The target is adenylyl-sulfate kinase from an Oceanospirillaceae bacterium.

Target sequence: MQPLPAVYIVISGLPASGKSSLASQLQASLGLPLLDKDTILEPLNVAFRATNAEQRRHVSSSADQVFVAVAKQLGMGVLCTFWNHPASTTTPGTDTQWLRTSAAQIIEVYCHCPAETAFERIQIRQQKQGSQDSNRANLGYDLLSEYKIEASLGPVNIGKVITVKTDQPIKIEVLTQQIVDLIDIKESIL

Starting minibinder: MSEEQKKGIEKVQKGLEKIFKKSKDKEEFVEAVAKKLVEGYKNAPPEDRDIGKIFVDFLQELAEQ

The two are predicted to dock like this:
């Protein structure tokens, strides 16, 4: 099998915007390793039995560090997490500076989903699955306003950006070809 | 929660505890986990490239040692 060149495919967008489903499909079609922070975080949360916001932040920080360390050592992959947008002042995410200083090619796939839609999806998900974030259990916290602010920031603009409307059916073969067309093959063969 | 899910969670916890016992601090823990995940990826079949699944599998195998 011909290997793809060293590239990071950065999957961005709101929580519940369809990032993980898209990341899994792209990993399969591109043949790259999949790094989804949630799947690293889940075993750590289980093991540490985090029960308050401070504990959950410490576990999330450890998950970030593992995520980043693995991505750097592999030098490639489909990277799925909630990224810390440079303009965001309220909602922490995974740090982007290590990507911005990387020599690897970066393509951002931004999952565009209306803030209200993503908010409704996360509300339904939390009701059916139970929330592990007890600080937000009653939603006295105005999460929709935060989602609207984060949505207004748009993509994190790390590399070349492809916007995908994840509130519509996705043609993965078309998206895969768009990604491949943006990859600079000469640099990757060096 | 099923008994099989409960056993799987207990193995994950046990595997993580083994890594913790060998680690002096958070940086060593992170490095040890990251190293094993990278090794797991390199040894995995091409169709099995999800790092999270490799992580869970690794922790459960470590618990069995």
């Amino acid at each position: 099998m011909q290997p793809l060149p060293a590239v990071y495919i950065v999957i961005s967008g709101l929580p519940a915007s369809g990032k993980s489903s898209l990341a899994s499909q792209l990993q399969a079609s591109l043949g790259l390793p999949l790094l989804d922070k949630d799947t690293i975080l889940e075993p750590l949360n289980v093991a540490f039995r985090a029960t308050n916001a401070e504990q959950r932040r410490h576990v999330s920080s450890s998950a970030d560090q593992v995520f980043v360390a693995v991505a750097k050592q592999l030098g490639m992959g489909v990277l799925c997490t909630f990224w810390n947008h440079p303009a965001s002042t309220t909602t922490p995410g995974t740090d982007t500076q290590w990507l911005r200083t990387s020599a690897a090619q970066i393509i951002e796939v931004y999952c565009h989903c209306p803030a209200e839609t993503a908010f409704e999806r996360i509300q339904i998900r939390q009701q059916k699955q139970g929330s592990q974030d007890s600080n937000r259990a009653n939603l006295g916290y105005d999460l929709l306003s935060e989602y609207k602010i984060e949505a207004s920031l748009g993509p994190v603009n790390i590399g070349k950006v492809i916007t995908v409307k994840t509130d519509q059916p996705i043609k993965i073969e078309v998206l895969t070809q768009q990604i491949v067309d943006l990859i600079d093959i000469k640099e990757s063969i060096l | 929660m099923s008994e099989e899910q409960k056993k799987g969670i207990e193995k994950v916890q046990k595997g993580l505890e083994k890594i913790f016992k060998k680690s002096k601090d958070k940086e060593e823990f992170v490095e040890a986990v990251a190293k094993k995940l990278v090794e797991g990826y390199k040894n995995a079949p091409p169709e099995d490239r999800d790092i999270g699944k490799i992580f869970v599998d690794f922790l459960q195998e470590l618990a069995e040692q």

All structures and binding effects described here are computed, and none has been measured.

The first candidate carries V38→L and R49→I in the binder, a pair predicted to be severely damaging. In the starting design, V38 on helix 2 rests against the target's V70, Q73 and L74, while the binder's loop residue R49 forms a backbone-to-backbone hydrogen bond with target L34. The mutant cannot be placed reliably. Leucine may crowd the patch, or branched isoleucine may strain the loop.

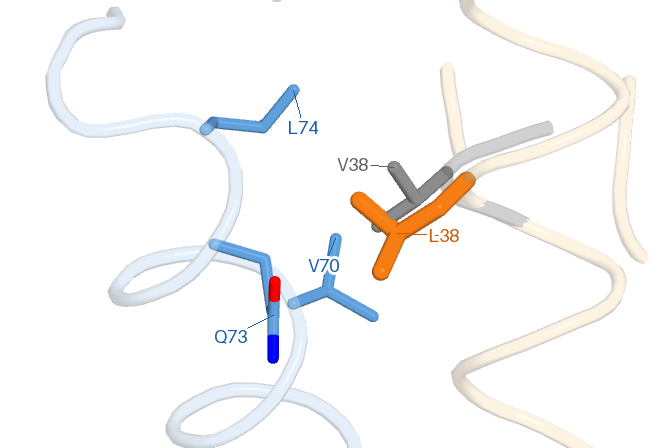
Binder V38→L beside target V70, Q73 and L74, with the old side chain gray, the new one orange and target residues blue. Throughout, dashed lines are the polar contacts of just the one model drawn; only those that persist from model to model count as bonds in the text.

With Q13→M and K35→M, predicted binding is sharply reduced. Q13 on helix 1 touches the target's V46 and A47 and hydrogen-bonds to the V46 backbone. Methionine cannot donate that bond and finds no lasting contact, while position 35 only grazes target Q73 either way. Binder K26 and F29 also lose contacts with target S61 and L44, respectively, so the disturbance seems to spread.

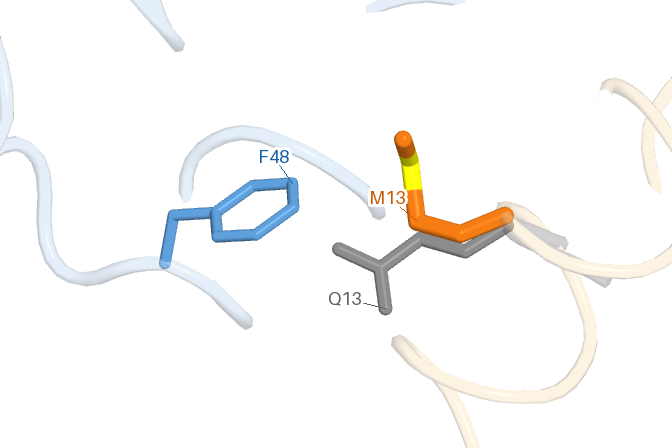
Q13→M near target F48, with the old binder overlaid on the new pose.

L16→R together with V56→A is predicted to be very damaging. L16 on helix 1 covers the target's L44 and A47, whereas arginine lies against target F48. A56 on helix 3 meets target P43, but the binder shifts, and its I9, V12 and Q13 lose contacts. A charged group is probably a poor replacement for leucine on this nonpolar patch.

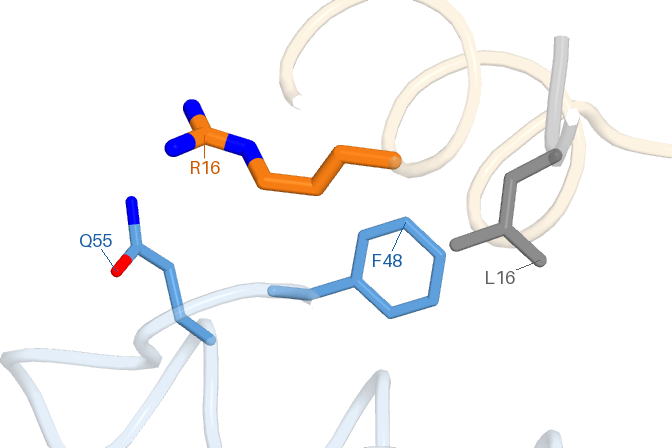
L16→R with target F48 and Q55, the old binder overlaid on the new pose.

Next come Q13→R and D25→S, and predicted binding is improved. Arginine gives up the hydrogen bond to target V46 and lies along the target's A47 and R49, despite the latter's like charge. Loop position 25 has no persistent target contact before or after. The contacts do not explain the gain, and neither mutation can be credited alone. Both are carried forward in the working design.

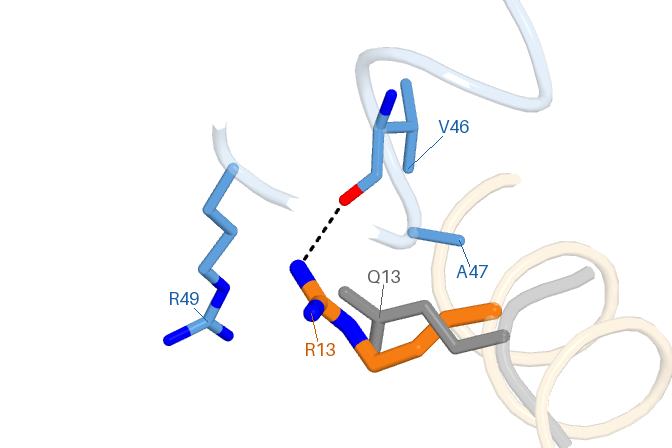
Q13→R beside target V46, A47 and R49.

The combination of K26→E and D50→N is predicted to be damaging. On helix 2, K26 hydrogen-bonds to the target's S61, and glutamate bonds to target S62 and Q65 instead. Loop position 50 stays at the fringe, near target L34 and T39. The new bonds bring no net benefit, perhaps because a negative charge is unwelcome at 26 or the loop prefers aspartate.

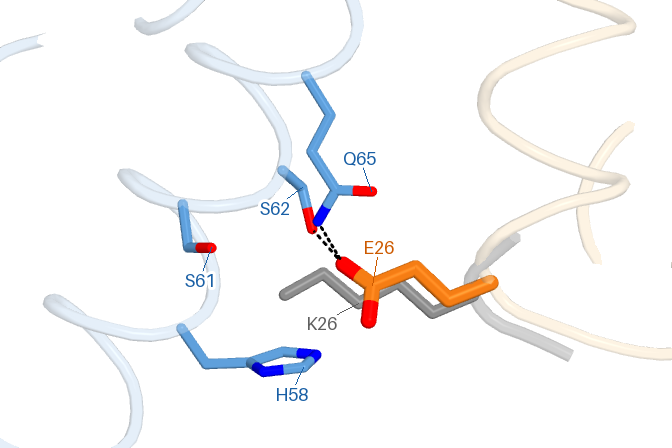
K26→E among target H58, S61, S62 and Q65.

Reverting R13→Q while adding F55→L leaves predicted binding greatly reduced. Glutamine recovers its hydrogen bond to the target's V46 backbone, and leucine on helix 3 still meets target I40 and P43. The drop exceeds the earlier gain that came with R13, which suggests that the smaller leucine also costs something by covering this hydrophobic surface less fully.

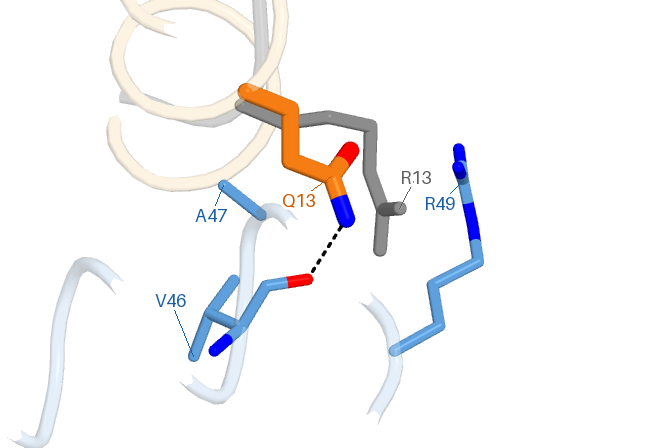
R13→Q beside target V46, A47 and R49.

A34→Q and L37→Y, both on helix 2, are predicted to be highly damaging. In the working design, A34 skims the target's A69, V70 and Q73, and L37 sits against target V70. The candidate has no dependable binding mode. Both replacements are larger and more polar, so they plausibly keep the helix from settling onto the target.

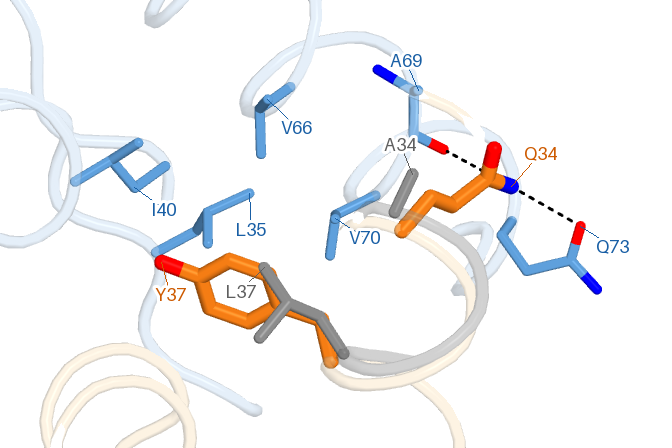
L37→Y and A34→Q with target L35, I40, V66, A69, V70 and Q73.

Predicted binding is heavily reduced by K26→V with D50→W. Valine cannot make lysine's hydrogen bond to target S61, and tryptophan puts a large ring where aspartate only brushes target L34 and T39. No convincing complex emerges, so the cause is uncertain. One possibility is that tryptophan distorts the loop, whose neighboring backbone pairs with target L34.

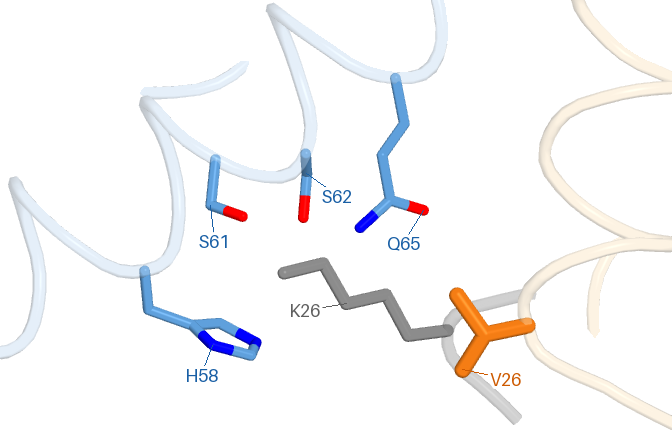
K26→V near target H58, S61, S62 and Q65.

Y41→W plus G52→A is predicted to be strongly damaging. Tryptophan on helix 2 keeps tyrosine's contacts with the target's P33 and L74, and alanine on helix 3 presses against target T39. However, binder R49 and I51 both lose their backbone hydrogen bonds to target L34, and I51 leaves target V70. Extra bulk at either mutated site could be prying the loop away.

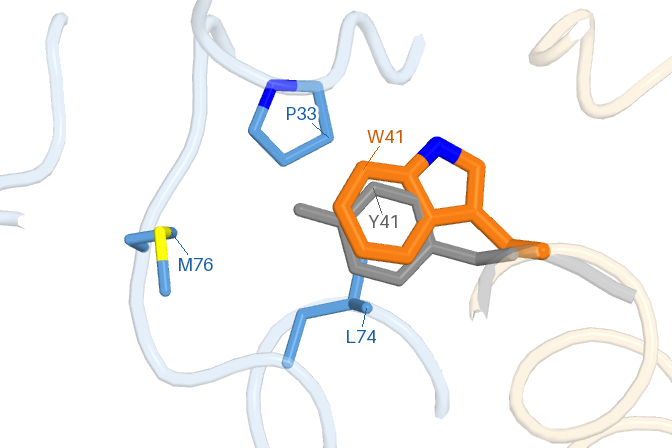
Y41→W beside target P33, L74 and M76.

For V33→L and D50→S, predicted binding is reduced. Leucine on helix 2 touches target V66 just as valine does, while serine keeps only a faint contact with target L34. These small differences explain little. Every replacement of D50 so far accompanies a loss, which hints that aspartate supports the loop, although it is never changed alone.

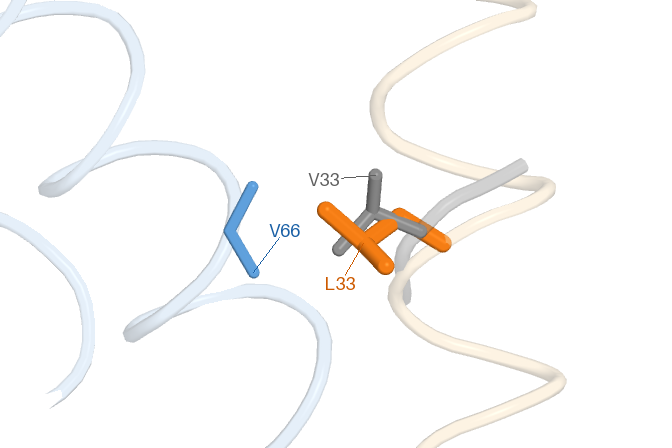
V33→L against target V66.

Two truncations, V38→A and L59→A, are predicted to be very damaging. A38 retains target Q73 but no longer reaches target V70 or L74. On helix 3, position 59 loses its light touch on target P43. The lost hydrophobic coverage is a likely cause, and shortening leucine might also loosen the binder's own fold.

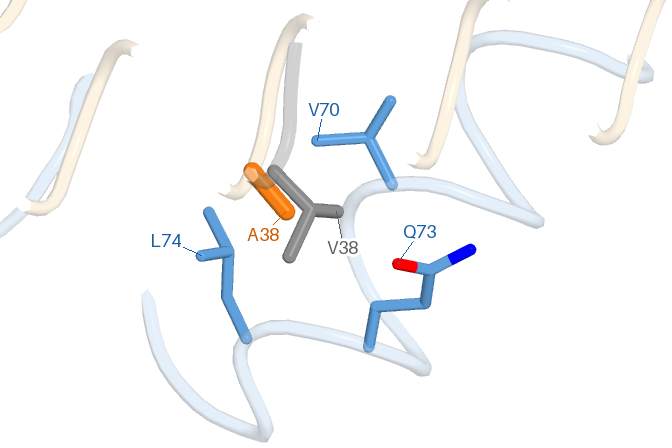
V38→A with target V70, Q73 and L74.

K26→I with Y41→F is predicted to be tolerated, and the working design stays as it is. Isoleucine gives up the bond to target S61, so that bond appears dispensable. Phenylalanine keeps the target's P33 and L74 and adds its L35 and V70, a nonpolar setting that suits a ring without a hydroxyl. Nearby, binder G52 gains a backbone hydrogen bond to target T39, and binder I51 trades side-chain contact with target L34 for I40. These gains and losses may cancel.

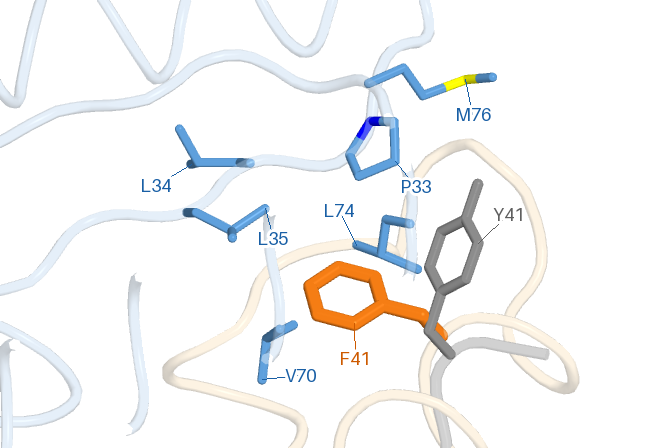
Y41→F among target P33, L34, L35, V70, L74 and M76.

When V30→Q is paired with V33→W, predicted binding is drastically reduced. Both helix 2 valines contact the target's V66, and V30 also meets its Q65. The mutant yields no trustworthy pose. A longer polar side chain beside a bulky ring probably overfills a space that suits compact hydrophobic residues.

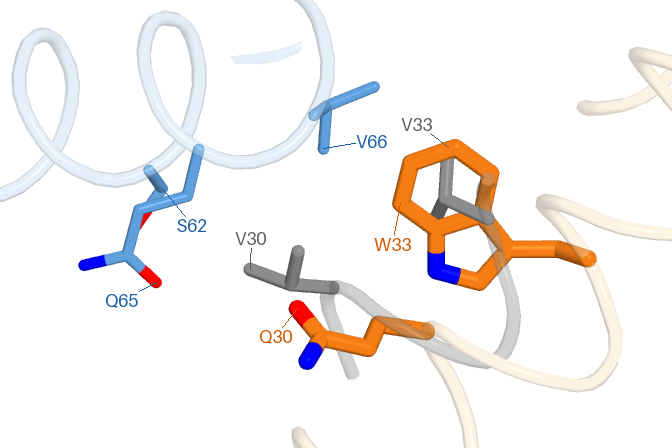
V30→Q and V33→W near target S62, Q65 and V66, with the variant overlaid on the earlier design's pose.

V38→Q and Y41→M leave predicted binding essentially unchanged and are not carried forward. Glutamine holds on to the target's V70 and Q73 and hydrogen-bonds to its A69 backbone. Methionine leaves target P33 but covers target L35, V70 and L74, while binder R49 picks up target P33 and Q27. Binder L37 and I51 each lose a contact. Position 38 can evidently accept a longer side chain, perhaps when it offers a hydrogen bond and has a flexible neighbor at 41.

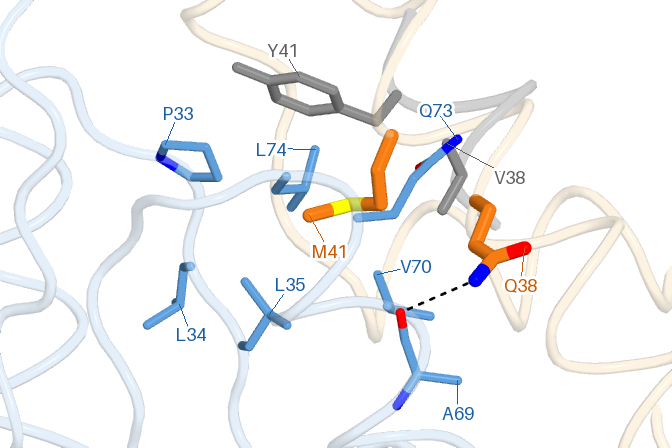
Y41→M and V38→Q with target P33, L34, L35, A69, V70, Q73 and L74.

The pair R13→T and K26→M is predicted to be tolerated, without displacing the working design. Threonine keeps target A47 and drops the like-charge contact with target R49. Methionine only skirts target S62 and Q65, and binder Y41 gains target M76. Neither positive charge looks essential, and a neutral residue again serves at 26 without the bond to target S61.

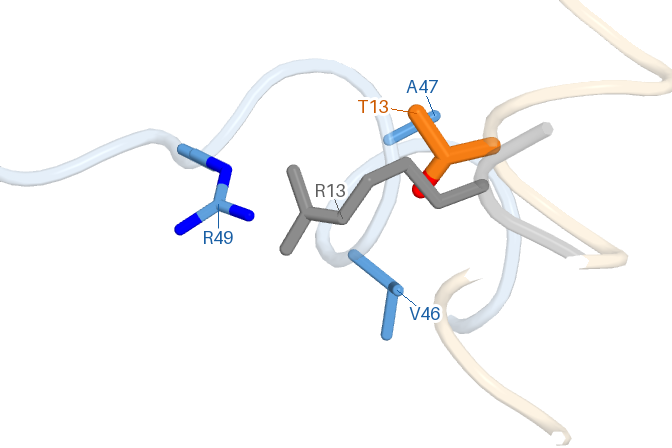
R13→T beside target V46, A47 and R49.

With V12→T and R13→N on helix 1, predicted binding is much reduced. Threonine weakens valine's contact with target P43, while asparagine touches target A47 and hydrogen-bonds to its backbone. Since position 13 can accept a small polar residue, suspicion falls on the hydroxyl facing the proline ring. Asparagine's poor helix propensity could contribute too.

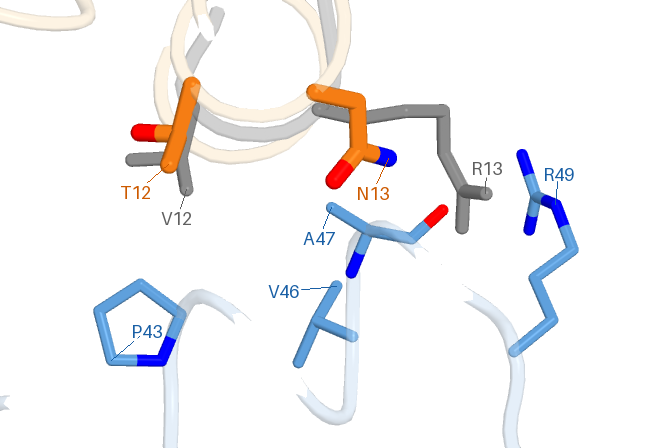
R13→N and V12→T with target P43, V46, A47 and R49.

F20→Q combined with G40→R is predicted to be advantageous. Glutamine on helix 1 meets target F48 as phenylalanine did, and position 40 on helix 2 makes no sustained target contact in either form. The binder's R49 newly reaches the target's G31 and L32. Replacing glycine may steady helix 2 and the loop after it, though the two effects cannot be separated. Both mutations join the working design.

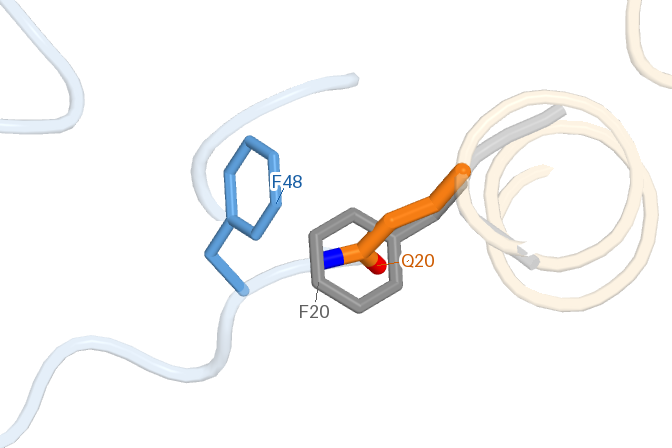
F20→Q next to target F48.

Introducing S25→D and K26→D is predicted to be damaging. Position 25 remains out of steady contact, while D26 loses the target's S61 and S62 and merely brushes its H58. Isoleucine and methionine also lack the S61 bond yet appear in tolerated candidates, so negative charge is the likelier problem, as with glutamate. Undoing D25→S may add to the loss.

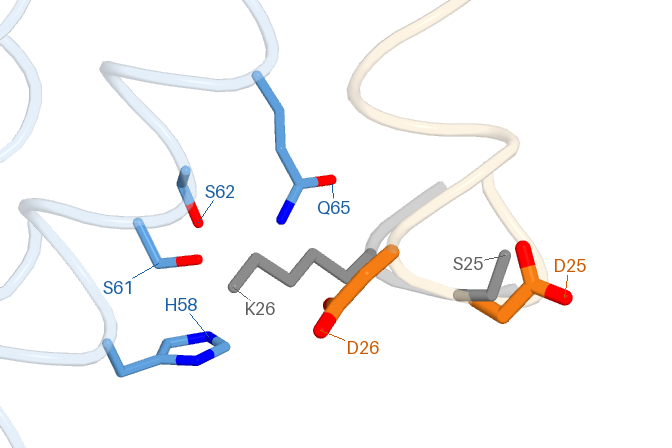
K26→D and S25→D near target H58, S61, S62 and Q65.

The best design overall carries Q13→R, F20→Q, D25→S and G40→R. Its modelled interface is confident, and its predicted binding is improved over the start.

Final sequence: MSEEQKKGIEKVRKGLEKIQKKSKSKEEFVEAVAKKLVERYKNAPPEDRDIGKIFVDFLQELAEQ

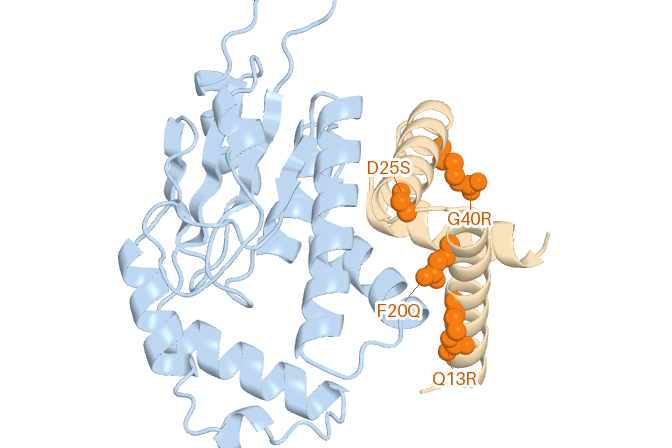
The final complex, with the target pale blue, the binder pale orange and side chains that differ from the start as orange spheres.

For this target, the predictions favor a closely fitted hydrophobic face, with the caveat that every mutation was tried as part of a pair. Binder I9, V12, L16, F29 and F55 cover the target's I40, P43, L44, V46 and A47, where nonpolar side chains, including a full ring at 55, look preferable. Binder V30, V33, A34, L37 and V38 follow the target helix from Q65 to L74 and mostly need to stay compact and nonpolar, although glutamine at 38 is tolerated alongside methionine at 41. Position 41 accepts tyrosine, phenylalanine or methionine. The backbone bonds from binder R49 and I51 to target L34 seem worth preserving, along with D50 and G52 beside them.

The edges appear more forgiving, with arginine or threonine at 13, glutamine at 20, and lysine, isoleucine or methionine at 26. The noncontacting S25 and R40 each belong to a pair with improved predicted binding. The predictions argue against acidic residues at 26, polar or charged ones at 12 and 16, alanine at 38, and large rings at 33, 37 or 50, as well as tryptophan at 41.